The target, a coenzyme Q-binding protein COQ10 START domain-containing protein from Saccharomycetales: MLKSAGRPRALHLSGLLRQSEQSYTLTKKFNHPQYLMYQLISQVDKYHEFIPYCTESFVRARDDHGQPLVAGLRVGFQQFDEEFTCDLQCKQPELIVARSITHSLFKFLETRWTVHTLDDEHCKAVLNLRYEFKNELYNQLSSFFATKVANLMFRSFEKRAFEVAQGKLSDN

The starting binder, a nanobody (VHH): QVQLQESGGGLVQAGGSLRLSCVASGRLSSDFVMVWFRQAPGKERKFVAAIQDGDIDYAESVKGRFTISRDNAKNTVHLQMNSLKPEDTAVYYCHSFNLMLGRHYWGKGTQVTVSS

In silico complex, binder last:
């Protein structure tokens, strides 16, 4: 799997080692400062307000600086209802790493957000997705899924950032 | 609670065409990916084509010969297979998947046999 958004897999001549792990890096420039985008990405307990299919979201543990350590989402659509839990490592204002503790589809799933200041009103967010599906069939589609997930997240955070900047959002 | 049912398989000579259909019995949002997989005798199941909200991907072995399309109003996905080759012989499975919801559904498959 050699996609433009991610790093090429190792081109070892030994060729004996196979990795089913998928890794993709996607980047978005936001017209908002680093601190705002970090805040929106790290506030997992607010995700139910703007992330599609997210019906509940919560933080179960925080570190001494108030950053989330354990968080979860409940996703639902019509008759579907499932809860996902993640461990987080946050370094305000630039790094949010989430590792899924529970998910029926993955052997593991890790998201790594790095937020870089460009200037006082702009930042660049880098999303690295690392995962392996339990079902090898889905690993044949992984670049397709990574792009769709990343774009969904980018659009959701961009829309949320705009609403917060306009001062119309009541949850502040 | 969603059931997928494939149709349109059969026997065809090399160079011929077939059109597969997959009908979902329950409502699927446009965010569900609709996928065709195939499994040749004695082989692992392999990706053929996927569609989600207008975005399409194909396995390299079928690019230019197969076309996937989706009719959301009818909950139906089609796979138009042209210029069929004996190596396309397989059971073709319809699959539906939503990554955010962690939901997936499989059809029972339809046999496609391409004779020389």
């Amino acid at each position: 799997m050699l996609k433009s958004a991610g790093r090429p897999r190792a081109l070892h001549l030994s060729g004996l080692l196979r990795q089913s792990e998928q890794s993709y890096t996607l980047t978005k420039k936001f017209n908002h400062p680093q601190y705002l985008m970090y805040q929106l990405i790290s506030q997992v307990d607010k995700y139910h307000e703007f992330i599609p299919y997210c019906t509940e979201s919560f933080v179960r543990a925080r570190d001494d600086h108030g950053q989330p350590l354990v968080a979860g989402l409940r996703v639902g659509f019509q008759q579907f209802d499932e809860e996902f839990t993640c461990d987080l490592q946050c370094k305000q204002p630039e790094l949010i790493v989430a590792r899924s503790i529970t998910h029926s589809l993955f052997k593991f799933l890790e998201t790594r957000w790095t937020v870089h200041t460009l200037d006082d009103e702009h930042c660049k967010a880098v999303l690295n997705l690392r995962y392996e599906f339990k079902n090898e069939l889905y690993n044949q589609l992984s670049s397709f899924f990574a792009t769709k997930v990343a774009n969904l997240m980018f659009r959701s955070f961009e829309k949320r950032a705009f609403e917060v900047a306009q001062g119309k959002l009541s949850d502040n | 609670q969603v059931q997928l049912q494939e149709s349109g398989g059969g026997l065809v000579q090399a160079g011929g065409s077939l059109r597969l259909s997959c009908v979902a019995s329950g409502r699927l949002s446009s965010d569900f990916v609709m996928v065709w997989f195939r499994q040749a005798p004695g082989k692992e199941r392999k990706f053929v084509a996927a569609i989600q909200d207008g975005d399409i991907d194909y396995a390299e072995s079928v690019k230019g010969r197969f076309t996937i399309s989706r009719d959301n109003a009818k909950n139906t996905v089609h796979l138009q297979m042209n210029s069929l080759k004996p190596e396309d012989t397989a059971v073709y499975y319809c699959h539906s998947f939503n990554l955010m919801l962690g939901r997936h559904y499989w059809g029972k498959g339809t046999q496609v046999t391409v004779s020389s």

The site was largely hydrophobic. Target helices supplied Leu137, Tyr138, Phe144, Phe145 and the charged Lys148, strands supplied Val75, Phe77 and Phe80, and loops added Tyr53, Leu105 and Leu141. Numbering is sequential along each chain and follows no antibody scheme.

All structures and effects on binding were computed, not measured. Each step mutated the best design so far, called the template.

## Step 1: CDR3 substitutions

Following Phe97→Tyr, Leu99→Ile, Arg103→Val and His104→Glu, the binder was predicted to bind about as strongly as before. Tyr97 and Val103 kept their predecessors' contacts, Ile99 traded target Phe145 for Leu105, and Glu104 hydrogen-bonded to target Tyr138. These changes brought no clear net benefit, so the starting design remained the template.

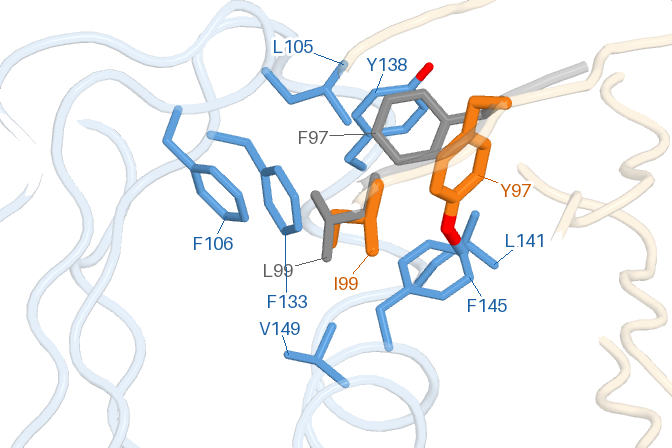
Leu99→Ile and Phe97→Tyr, with old side chains gray, new ones orange, and target residues including Leu105, Tyr138 and Phe145 blue. Dashes in these pictures mark polar contacts in a single prediction; the text follows the consensus of the predictions, so the two can differ.

## Step 2: Positions 27, 99, 101 and 103

The variant with Arg27→Thr, Leu99→Phe, Leu101→Val and Arg103→Val was expected to be better able to bind, and became the template. Phe99 kept target Phe145 and Val149 and reached Lys148, leaving Phe106 and Phe133. Val101 added target Val75, Val103 added target Phe77, and Thr27 made no lasting contact. Better hydrophobic fit was a plausible cause, though no mutation was tested alone.

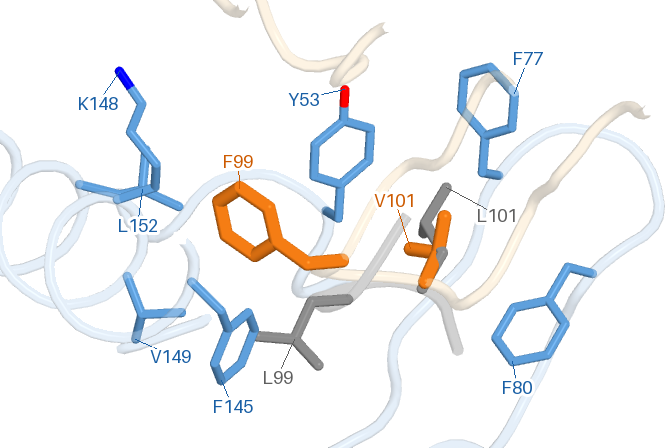
Leu101→Val and Leu99→Phe near target Tyr53, Phe77, Phe145 and Lys148.

## Step 3: Positions 29 and 104

With Ser29→Phe and His104→Ser swapped in, the design ended up a stronger predicted binder, and both mutations were carried forward. Ser29 had only grazed target Tyr53, and Phe29 found no steady partner. Binder position 104 stayed at the fringe of target Tyr138. The contacts did not explain the gain.

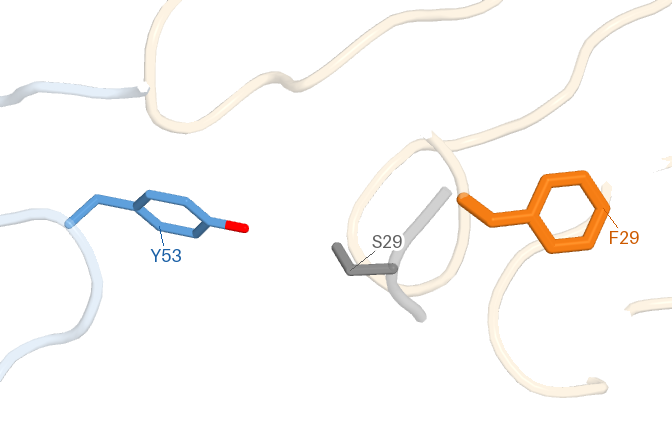
Ser29→Phe with target Tyr53.

## Step 4: Charges at 53 and 99

Following Asp53→Glu and Phe99→Arg, predicted binding was far weaker. The variant could not be placed reliably on the target, so its contacts were unknown. In the template, Phe99 lay against target Phe145, Lys148 and Val149. An arginine there would probably bring positive charge into a greasy patch beside a lysine.

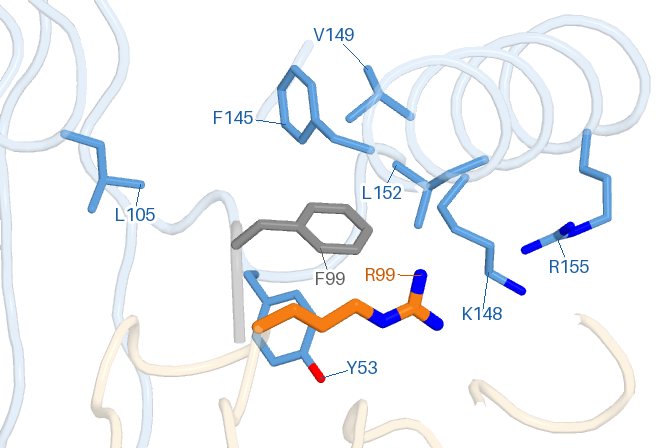
Phe99→Arg laid onto the earlier design's pose, with target Phe145, Lys148 and Val149.

## Step 5: Positions 52, 57, 97 and 98

Gln52→Tyr, Asp57→Met, Phe97→Arg and Asn98→Met were modelled as leaving the binder less able to bind. Tyr52 and Met57 kept the old contacts around target Phe144. Met98 lay against target Tyr53 and Phe77 but lost the asparagine's hydrogen bond to Tyr53, while Arg97 put a charge against target Tyr138 and Phe145. Either change could have contributed.

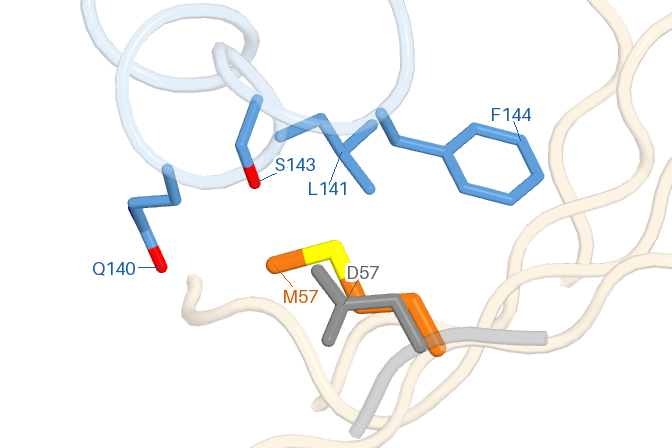
Asp57→Met with target Gln140, Leu141, Ser143 and Phe144.

## Step 6: Positions 97 and 100

With Phe97→Val and Met100→Tyr swapped in, the design was computed to bind much like the template, which was retained. The smaller Val97 kept target Tyr138 but lost Leu105. Tyr100 added packing against target Lys148 and Val149 and a hydrogen bond to the Lys148 backbone. Binder Arg45 and Phe47 lost their backbone hydrogen bonds to target Gln140, perhaps cancelling those gains.

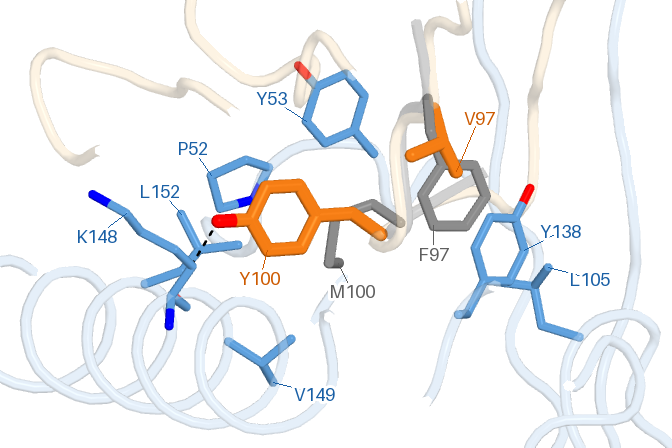
Met100→Tyr and Phe97→Val with target Tyr53, Tyr138, Lys148 and Val149.

## Step 7: Positions 50, 55, 102 and 105

Following Ala50→Gly, Asp55→Phe, Gly102→Ile and Tyr105→His, the binder was predicted to bind more weakly. In a shifted pose, Phe55 met target Ser143 and Phe144, and Ile102 met target Phe84 and Leu105, while His105 had no stable partner. The new packing apparently did not repay the loss of Asp55's salt bridge to target Lys148 and Ala50's packing against target Phe144.

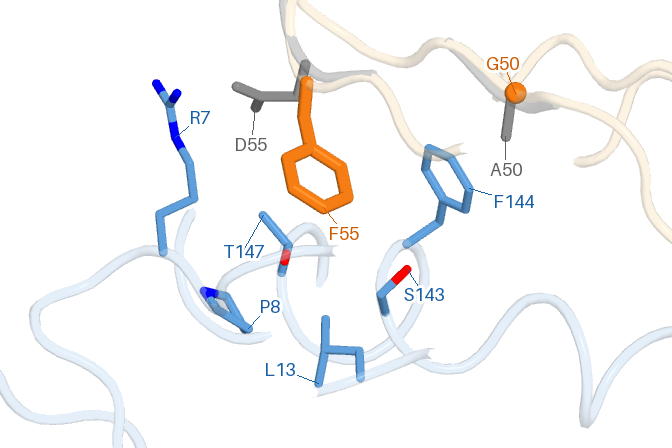
Asp55→Phe and Ala50→Gly with target Ser143, Phe144 and Thr147, the old binder laid onto the new pose.

## Step 8: Positions 52 and 101

The variant with Gln52→Glu and Val101→Trp was expected to be less able to bind. Despite its negative charge, Glu52 lost contact with target Lys148. Trp101 exchanged target Tyr53 for Phe80, the pose moved, and binder Asp31 and Phe32 came away from target Tyr53 and Phe77, respectively. The bulky indole may have displaced CDR1.

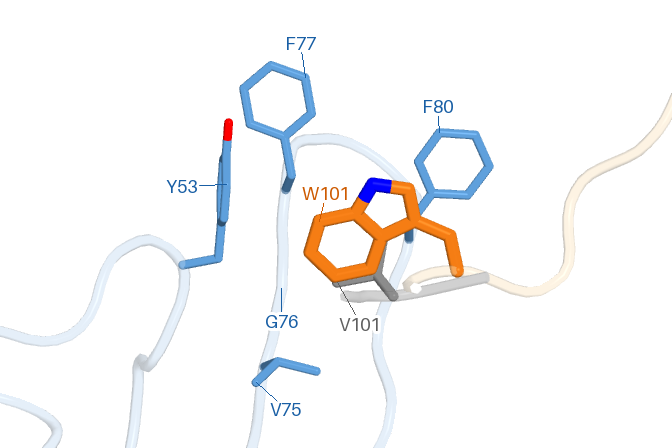
Val101→Trp with target Tyr53, Val75, Phe77 and Phe80.

## Step 9: Positions 31 and 56

Swapping in Asp31→Phe and Ile56→Thr gave a stronger predicted binder, which became the template. Phe31 gave up a hydrogen bond to target Tyr53 but nestled among Tyr53, Phe77 and Phe80, an aromatic patch likely to suit a ring better than a carboxylate. Thr56, like the isoleucine, only brushed target Phe144. The pose also shifted, and binder Asp53 gained a salt bridge to target Lys148, so the benefit may have been spread across the interface.

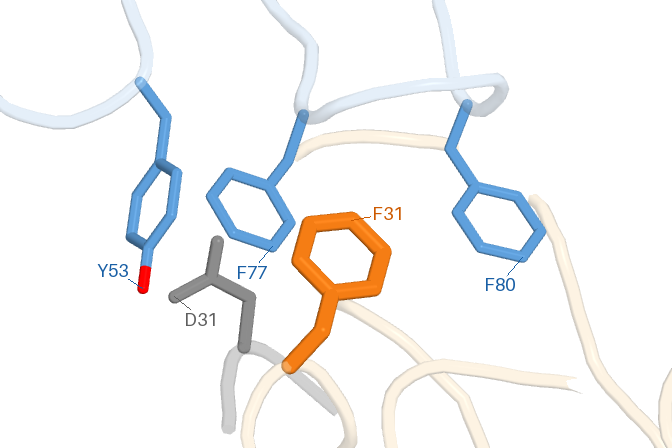
Asp31→Phe with target Tyr53, Phe77 and Phe80, the old binder laid onto the new pose.

## Step 10: The CDR3 phenylalanines

Following Phe97→Tyr and Phe99→Leu, computed binding was far weaker. Tyr97 stayed against target Tyr138 and Leu141. Leu99 kept target Phe145 but left Phe144 for Leu105, Phe133 and Tyr138. Backbone hydrogen bonds from binder Gln52 to target Lys148 and from binder Met100 to target His103 disappeared, suggesting that the loops sat less well.

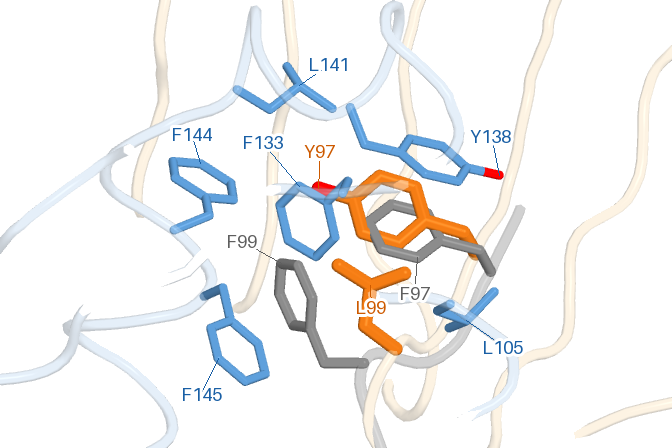
Phe99→Leu and Phe97→Tyr with target Leu105, Tyr138, Phe144 and Phe145.

## Step 11: Positions 51 and 103

Ile51→Tyr and Val103→Ile were predicted to leave the binder less able to bind. Position 51 still hardly reached target Phe144, and position 103 still rested on target Phe80. Binder Met100 lost its backbone hydrogen bond to target His103, but the contacts otherwise offered little explanation.

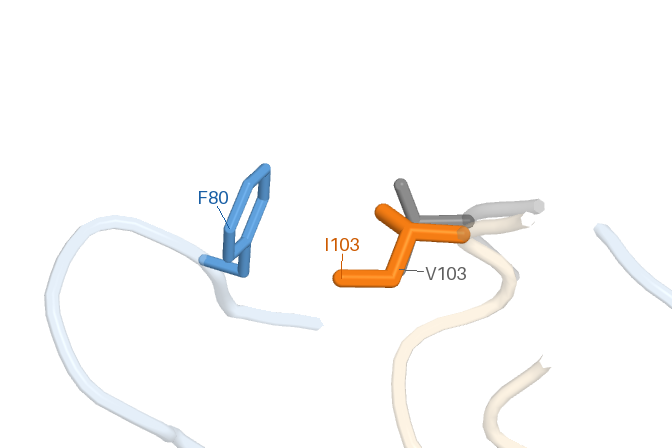
Val103→Ile with target Phe80.

## Step 12: Positions 32, 51, 98 and 100

With Phe32→Ser, Ile51→Val, Asn98→Met and Met100→His, the design ended up a much weaker binder in the model. Ser32 lost target Phe80, as did neighbouring binder Phe31. His100 kept target Tyr53 and Val75 but not the backbone bond to His103, and Val51 remained peripheral. Met98 gained target Phe77, seemingly too little to replace CDR1's aromatic packing.

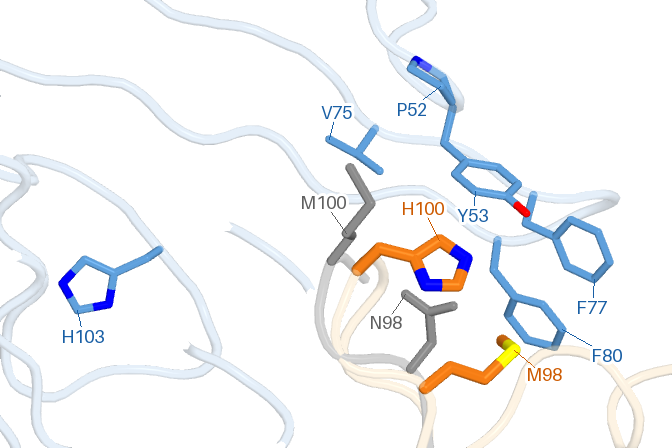
Met100→His and Asn98→Met with target Tyr53, Val75, Phe77 and His103.

## Step 13: Positions 52 and 95

Following Gln52→Tyr and His95→Ile, the binder was expected to bind far more weakly. Tyr52 still lay against target Phe144 and Lys148 but lacked the backbone bond to the lysine. Ile95 lost both the histidine's packing and its hydrogen bond with target Tyr138, a bond no aliphatic side chain can supply. CDR1 also lost target Phe77 and Phe80, so several losses probably combined.

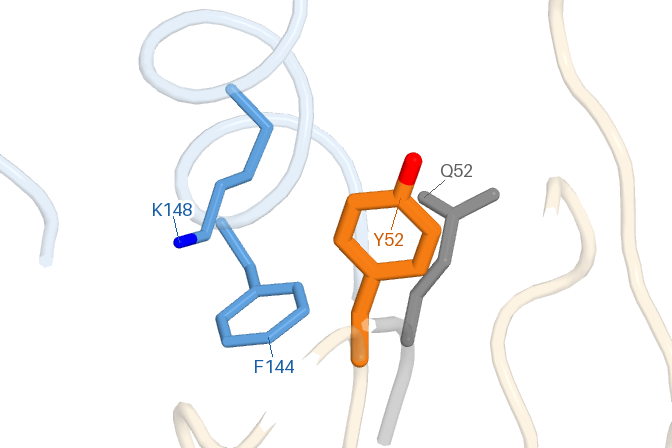
Gln52→Tyr with target Phe144 and Lys148.

## Step 14: Positions 99 and 101

The variant with Phe99→Tyr and Val101→Lys was modelled as much less able to bind. Tyr99 kept target Phe145 and traded Phe144 for Leu105. Val101 had touched target Val75, Phe80, Asp81 and Glu82, whereas Lys101 retained only Phe80 and paired with neither acid. Both mutations added polar groups where nonpolar packing seemed preferred.

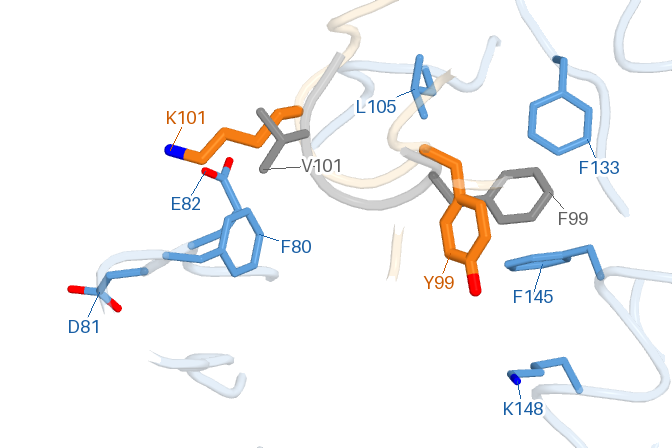
Val101→Lys and Phe99→Tyr with target Phe80, Asp81, Glu82 and Phe145, the old binder laid onto the new pose.

## Step 15: Positions 55 and 98

Swapping in Asp55→Thr and Asn98→Leu produced a weaker predicted binder. Thr55 replaced the salt bridge to target Lys148 with a hydrogen bond. Leu98 reached target Phe77, while CDR1 lost its hold on that residue and on target Phe80. The missing charge, or competition for the aromatic patch, could have accounted for the decline.

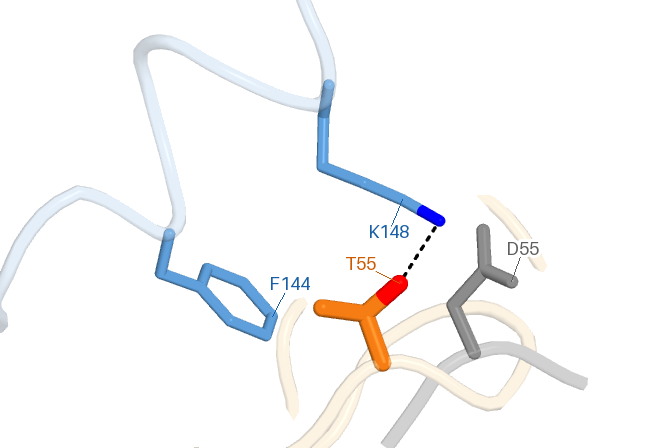
Asp55→Thr with target Phe144 and Lys148.

## Step 16: Positions 27, 53, 99 and 101

Following Thr27→Pro, Asp53→Gly, Phe99→Leu and Val101→Leu, predicted binding fell sharply. The pose changed, and Gly53 could not keep the salt bridge to target Lys148. Leu99 left target Phe144 for Phe106 and Phe133. Pro27 and Leu101 both met target Phe77, but the valine's contacts were gone. As in step 10, leucine at 99 accompanied a large loss without being isolated as its cause.

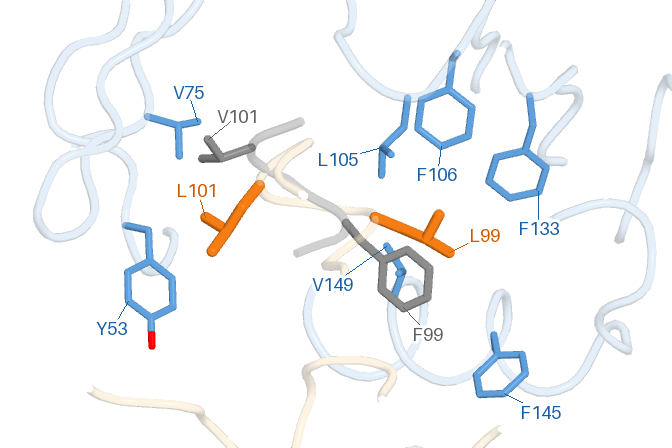
Phe99→Leu and Val101→Leu with target Val75, Phe106, Phe133 and Phe145.

## Step 17: Positions 97 and 101

Phe97→Val and Val101→Leu were expected to leave the binder about as able to bind, and were not kept. Val97 held target Tyr138 but lost Leu141. Leu101 kept target Val75 and Phe80 while exchanging Asp81 and Glu82 for Gly76 and Phe77. This pair of aliphatic replacements appeared to be tolerated.

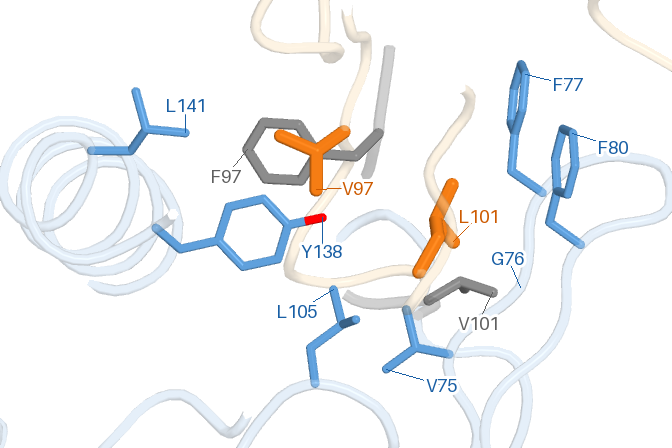
Val101→Leu and Phe97→Val with target Val75, Phe77, Phe80 and Tyr138.

## Step 18: Positions 97 and 100 again

With Phe97→Val and Met100→Tyr swapped in, the design ended up a stronger predicted binder and became the template. Val97 again kept target Tyr138. Tyr100 moved from target Tyr53 and Val75 to Val149, preserving the backbone bond to His103. Binder Phe99 gained its own backbone bond to target His103 and packing against Leu105 and Tyr138, possibly using room freed at position 97. The same pair had made little difference in step 6, so its value apparently depended on the mutations and pose inherited from step 9.

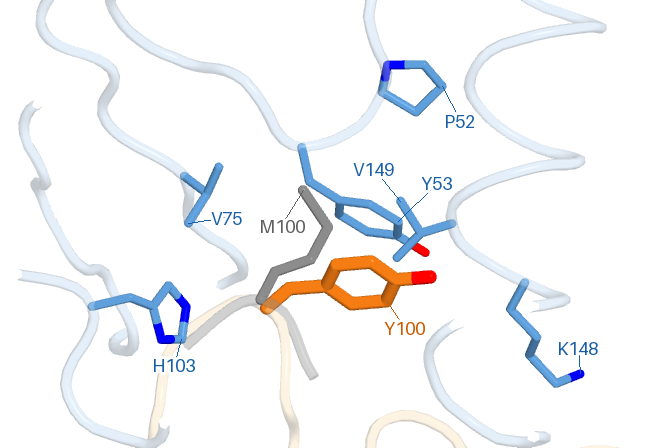
Met100→Tyr with target Tyr53, Val75, His103 and Val149.

## The resulting design

The best design overall: QVQLQESGGGLVQAGGSLRLSCVASGTLFSFFVMVWFRQAPGKERKFVAAIQDGDTDYAESVKGRFTISRDNAKNTVHLQMNSLKPEDTAVYYCHSVNFYVGVSYWGKGTQVTVSS

It combined the mutations of steps 2, 3, 9 and 18, had a confidently modelled interface, and was predicted to bind far better than the start.

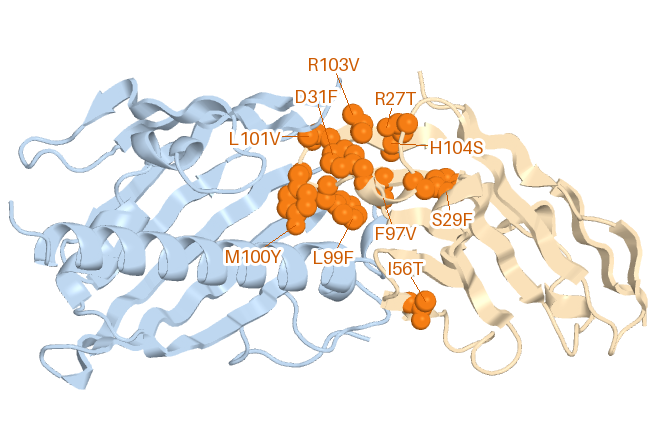
The whole final complex, with the target pale blue, the binder pale orange and side chains that differ from the start as orange spheres.

The predictions favored aromatic binder residues at 31 and 32 against the target's Phe77 and Phe80 patch, with compact aliphatic residues at 101 and 103 alongside. They favored phenylalanine at 99 among target Leu105, Phe133, Tyr138, Leu141 and Phe145 and, in the later pose, valine at 97 with tyrosine at 100. That CDR3 also made backbone hydrogen bonds to target His103 and Ser104. The favored polar anchors were binder His95 on target Tyr138, and binder Gln52, Asp53 and Asp55 around target Lys148. Framework residues Phe37, Arg45, Phe47 and Trp106 covered target Leu137, Gln140 and Leu141 but were never varied.

The predictions disfavored variants that put arginine, tyrosine or leucine in place of binder Phe99, tryptophan or lysine at 101, or methionine or leucine at 98, as well as those that removed the ring at 32 or a polar anchor. Because every step changed several residues, these preferences were inferred from combinations, and they could change when the pose does.